# Binder edits against a Kribbella DUF1269 protein

The target was a DUF1269 domain-containing family protein from Kribbella.

Target sequence: MAEQDAEPVLGPIDLLVVEIPPSGPGPRGFAALLHLAERDLVRILDFEVLSKTTDGEISLITAEAEAMPELTRFAGSSSGLLDADDLREAGAFIAPGCKGVVVIYENEWIVSMEAVLRQEGARLVAAGRIPAADFEAALGQD

Starting minibinder: RFLFIADEENNPGIDDEEREFDSLAEARAYARERAEEYRDSLEVEELAMFLLMFPGRDGNSWLVLAMIYSRRGLLAQLEFRIIRL

Here is the predicted structure of the unmutated complex.
Amino acid sequence: MAEQDAEPVLGPIDLLVVEIPPSGPGPRGFAALLHLAERDLVRILDFEVLSKTTDGEISLITAEAEAMPELTRFAGSSSGLLDADDLREAGAFIAPGCKGVVVIYENEWIVSMEAVLRQEGARLVAAGRIPAADFEAALGQD
Amino acid sequence: RFLFIADEENNPGIDDEEREFDSLAEARAYARERAEEYRDSLEVEELAMFLLMFPGRDGNSWLVLAMIYSRRGLLAQLEFRIIRL
Repeated sequence: MAEQDAEPVLGPIDLLVVEIPPSGPGPRGFAALLHLAERDLVRILDFEVLSKTTDGEISLITAEAEAMPELTRFAGSSSGLLDADDLREAGAFIAPGCKGVVVIYENEWIVSMEAVLRQEGARLVAAGRIPAADFEAALGQD
Repeated sequence: RFLFIADEENNPGIDDEEREFDSLAEARAYARERAEEYRDSLEVEELAMFLLMFPGRDGNSWLVLAMIYSRRGLLAQLEFRIIRL
């Protein structure tokens, strides 16, 4: 009898760092992320909110309803995957006086598609990522 | 006891390596050091690196992803494993 070994994370993992201006997040961008997660197209693995002071100091903050109501729906998704070094790296993308959001997610739609294809006798034999800048350069779009 | 594993098949440009540590924190720190050495070998400035660690289903293994970004997006990704012995 074959036994299943422990599996690592199944789908491709991606990370986003979003700079939030002092006026707060836009009303719809993170609602769009929630919609994708609710449809099982992505799985949010970690959602963290950062504050960068005008002096450049980085700290984690919570998405409290009073401060950032658009983000409260993600409060249960803070998994602590980022250590202090990771937070410093993310903070380098954030202008002083702004906040940031770091989202780590799995692309579940690929896993689901591959499962269906396999049941029909097809097999995903290669997958990769091409950065948009590299693709544009290859097409000669200067 | 924790075993760090780097596998050349999953990490072109990284030699196979296994190394034991007394704690998970030490193994994680070593994984970061190895990833930083790789990042530095790329000779590209202004790279950001994130080290993500995911526990396996059996609770005795971890997948470690070192994700290296340039301003144009994901430049490279390394995959290591840590196993409790």

All structures and binding outcomes described here were computed, not measured.

## The binder's central strands

The first mutant, L52->Y/F54->W, lowered predicted binding relative to the starting design. Both edits enlarged side chains on the binder's third strand, but neither design had a reliable bound arrangement, so contacts could not explain the loss.

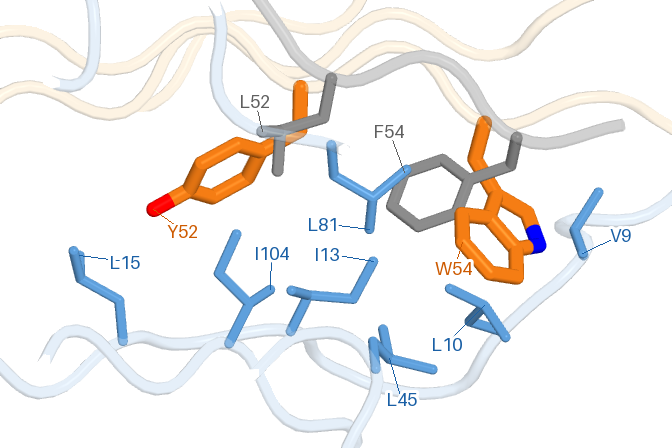
L52->Y/F54->W with target L10, I13, L45, L81 and I104, showing old side chains in gray, new ones in orange and target residues in blue. The close-ups each come from a single predicted structure, whose polar contacts are dashed; only those that persist from model to model count as bonds in the text.

The modelled interaction of A48->K/Y69->F lost strength against the starting design. It added a positive charge to the third strand and removed a hydroxyl from the fourth, with the binder's placement still uncertain.

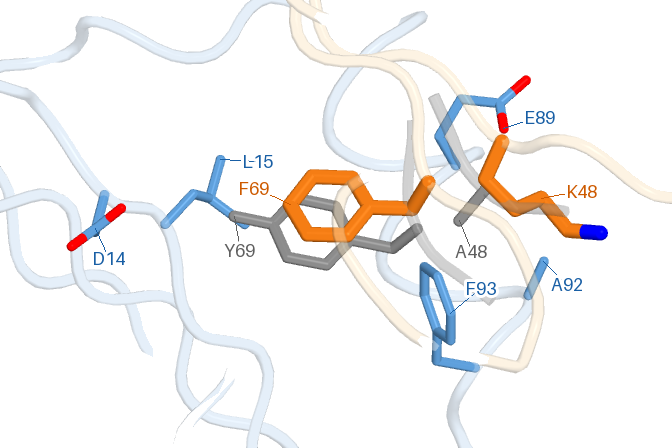
A48->K/Y69->F with target D14, L15, E89 and F93.

F50->I/F54->A was expected to weaken the complex. Two aromatic rings left the third strand, although no trustworthy structure showed what they had touched.

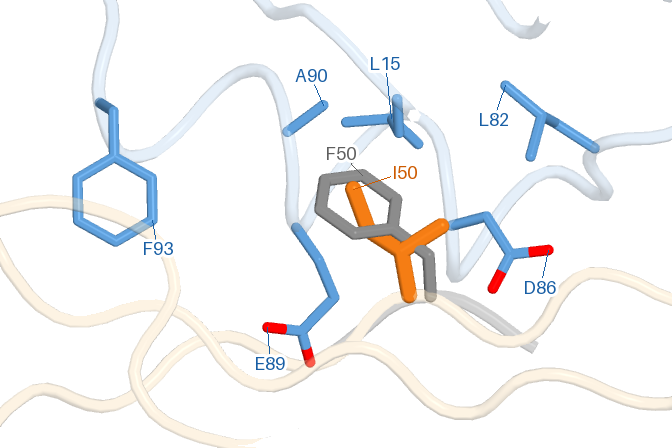
F50->I with target L15, D86, E89 and F93.

Here L51->K/L52->I lowered predicted binding. The same strand gained a charge and a beta-branched side chain, but docking remained unresolved and the starting design stayed ahead.

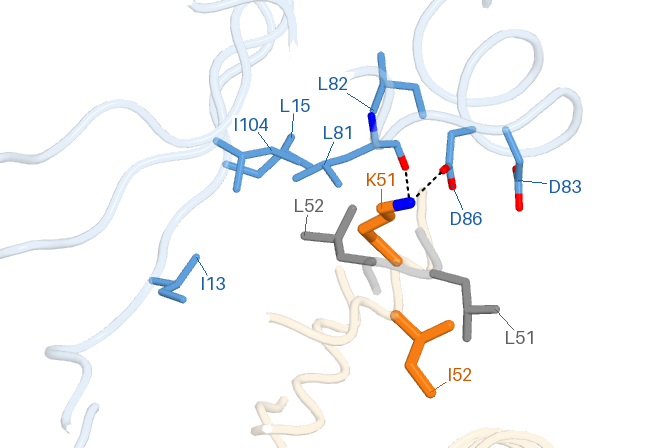
L51->K/L52->I with target L81, D83, D86 and I104.

## The helix, strand edge and flanking loop

The modelled interaction of R28->K/M49->V gained greatly in strength, making it the best design so far. A well-defined complex appeared: K28, on the binder's helix, formed a salt bridge with target D83, and the backbone of V49, on the third strand, hydrogen-bonded to target E89. Arginine had also been positive, so charge alone could not explain the gain. Valine's preference for strands may have helped, but neither edit was tested separately.

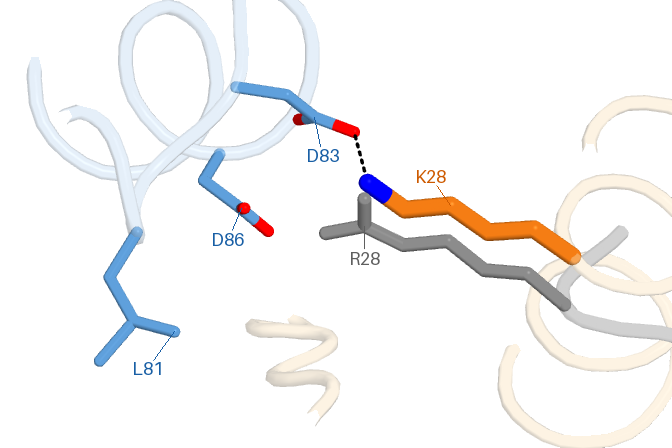
R28->K with target L81, D83 and D86.

R72->E/L74->F was expected to leave the complex about unchanged. In this binder loop, E72 still touched target A133 but lacked arginine's salt bridge to D134, while F74 reached target R129, where leucine had made no lasting contact. Gains and losses may have cancelled, and neither edit was kept.

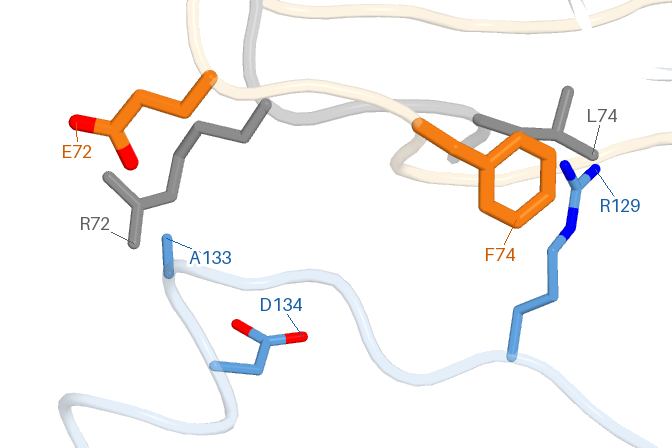
R72->E/L74->F with target R129, A133 and D134.

Here R32->H/E79->I lowered predicted binding. R32, on the binder's helix, had formed salt bridges with target D83, D85 and D86, whereas the shorter, mostly neutral histidine only grazed D85. Position 79, on the fifth strand, had no consistent target contact either way, so the lost charge pairing was the likelier cause.

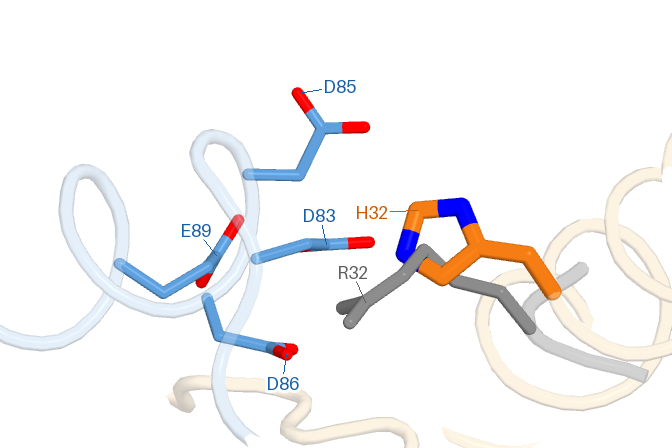
R32->H with target D83, D85, D86 and E89.

The modelled interaction of A48->R/L75->V gained strength, and both edits were carried forward. On the third strand, alanine had touched only target F93. Arginine lay along E89, A92 and F93 and formed a salt bridge with E89, its long stem and charged tip suiting a partly hydrophobic, partly acidic surface. Binder F50 also reached F93, and a close approach between the negative charges of binder E36 and target E89 disappeared, though binder R57 lost its salt bridge to target E7. Position 75 stayed out of steady contact, making R48 the more plausible contributor.

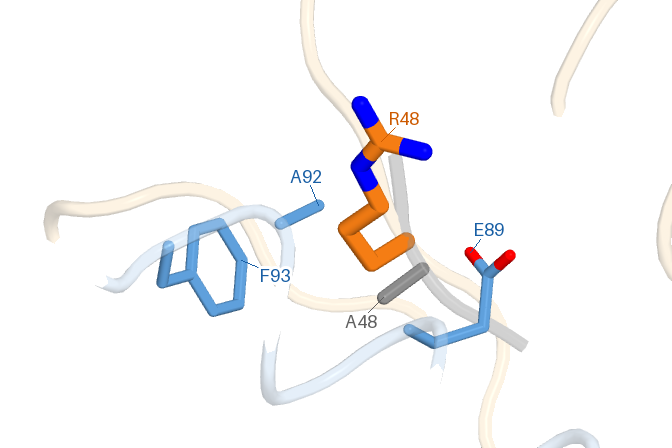
A48->R with target E89, A92 and F93.

## The aspartate cluster and its surroundings

R32->E/L65->I was expected to weaken the complex greatly. Glutamate replaced arginine's salt bridges with a negative charge close to target D83 and D85, probably repelling them. The fourth strand also lost the packing of L65 against target I13, and the backbone hydrogen bond from binder V49 to target E89 disappeared.

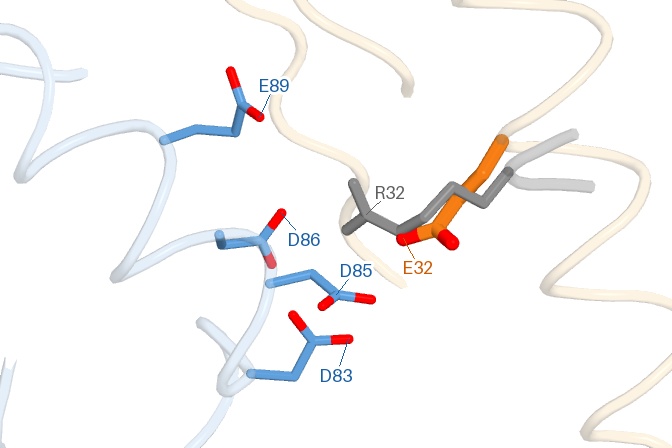
R32->E with target D83, D85, D86 and E89.

Here R57->M/L63->F kept predicted binding roughly steady and was not retained. The binder's loop residue R57 had only brushed target D5 and A6, and fourth-strand L63 had skimmed L10. Neither replacement held a contact, suggesting that these light touches contributed little.

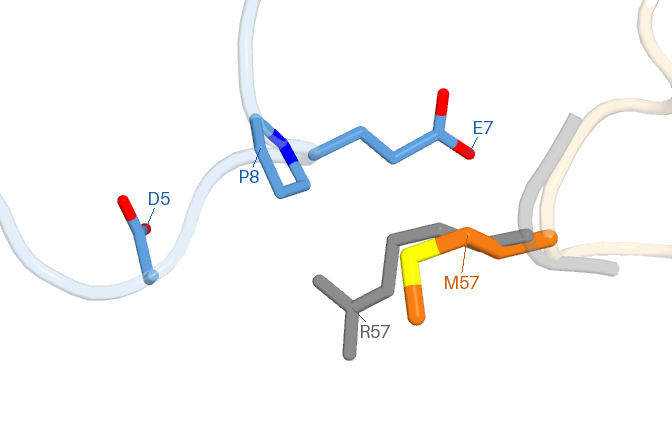
R57->M with target D5, E7 and P8.

The modelled interaction of R32->E/Y69->F lost much strength against the best design so far. The binder could no longer be placed reliably. Besides reversing the charge facing the target's aspartates, this mutant removed the hydroxyl of Y69, a residue that had packed against target L15 and F93 and hydrogen-bonded to the L15 backbone. The tyrosine's share of the loss could not be separated.

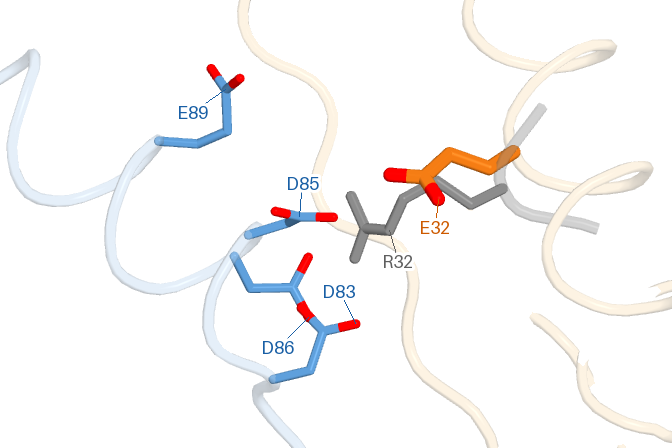
R32->E with target D83, D85, D86 and E89.

R32->D/I83->T was expected to weaken the complex greatly. The short, acidic D32 kept none of arginine's contacts, and binder V49 again lost its backbone hydrogen bond to target E89. Binder position 83, on the fifth strand, made no regular contact before or after. Every replacement of R32 had accompanied a predicted loss, larger with acids than with histidine, suggesting that the aspartate cluster needed a positive partner.

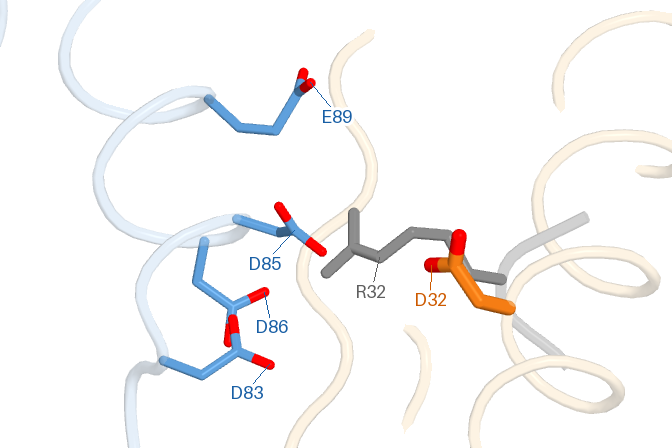
R32->D with target D83, D85, D86 and E89.

## The hydrophobic face and its rim

Here L52->N/F54->M sharply lowered predicted binding. Binder L52 had packed against target L81 and I104, and F54 against L10, I13, L45 and L81. With a polar amide and a flexible chain in their places, no dependable complex emerged. Since the earlier mutants with larger, smaller or differently branched residues here had also fared worse, this hydrophobic patch probably selected for shape as well as nonpolar character.

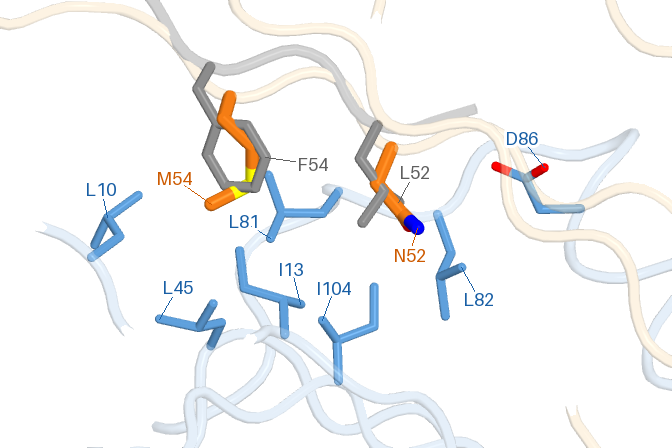
L52->N/F54->M with target L10, I13, L45, L81 and I104.

The modelled interaction of R48->S/F50->M lost considerable strength. Serine offered target E89 a hydrogen bond instead of a salt bridge and no longer reached A92. Binder F50 had spanned target L15, D86, E89, A90 and F93, whereas methionine kept D86 and shifted toward L82 and I104. Binder E36 again approached the like-charged E89, and Y69 lost its hydrogen bond to the target backbone. Poorer charge pairing and the missing ring may both have mattered.

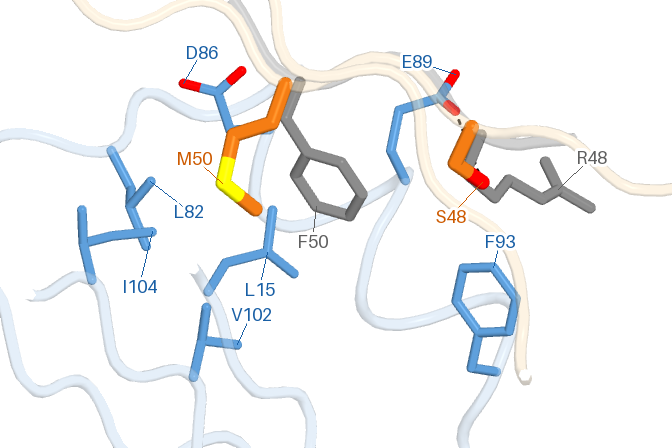
R48->S/F50->M with target L15, L82, D86, E89 and F93.

M67->L/L74->F was expected to strengthen the complex, and became the best design so far. On the fourth strand, methionine had packed against target I13 and D14, while leucine only lightly touched I13 and I104. In the loop, L74 had grazed target R129 and P131, and F74 settled against R129. An aromatic ring can pair well with arginine, but the same contact had brought no net gain alongside R72->E, so the credit remained uncertain.

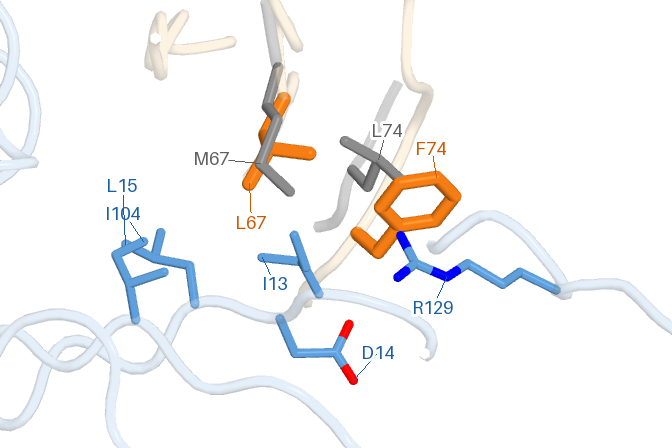
M67->L/L74->F with target I13, D14, I104 and R129.

Here N10->R/E36->K kept predicted binding about level and was not adopted. Neither the binder's loop position 10 nor its helix position 36 held a target contact before or after. Extra positive charge apparently offered little without an acidic partner in reach.

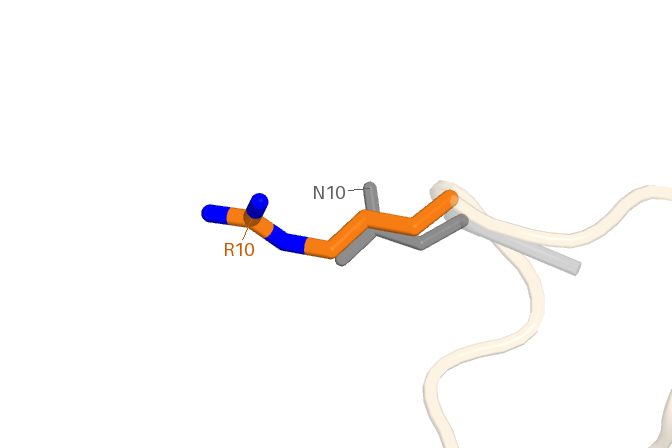
N10->R, with no target residue close enough to be drawn.

## The assembled interface

The best design overall carried R28->K/A48->R/M49->V/M67->L/L74->F/L75->V. It was predicted to bind far better than the start, through a confidently modelled interface.

Final sequence: RFLFIADEENNPGIDDEEREFDSLAEAKAYARERAEEYRDSLEVEELRVFLLMFPGRDGNSWLVLALIYSRRGFVAQLEFRIIRL

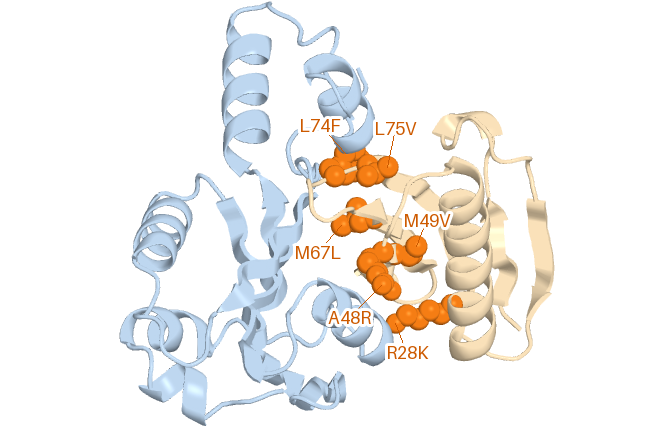
The whole final complex, with the target in pale blue, the binder in pale orange and side chains that differ from the start as orange spheres.

The predictions favored long, positive binder side chains placed directly against the target's acids: K28 at D83, R32 at D83, D85 and D86, and R48 at E89. Beside them, they favored a hydrophobic third strand, with the F50 ring against target L15 and the helix bearing A90 and F93, L52 against L81 and I104, and the F54 ring against I13, L45 and L81. The backbones of binder V49 and L51 secured this strand by hydrogen bonds to target E89 and D86.

Around that core, binder Y69 supplied a ring and hydrogen bonding at target D14 and L15, R71 bonded to the backbone of A92 and F93, and F74 rested on R129. Salt bridges from binder R57 to target E7 and from R72 to E136 were also present, though those arginines had appeared more replaceable.

Although the edits always came in pairs, the predictions argued against histidine and especially acids at binder position 32, against losing R48 together with the F50 ring, and against making position 52 polar or resizing F54.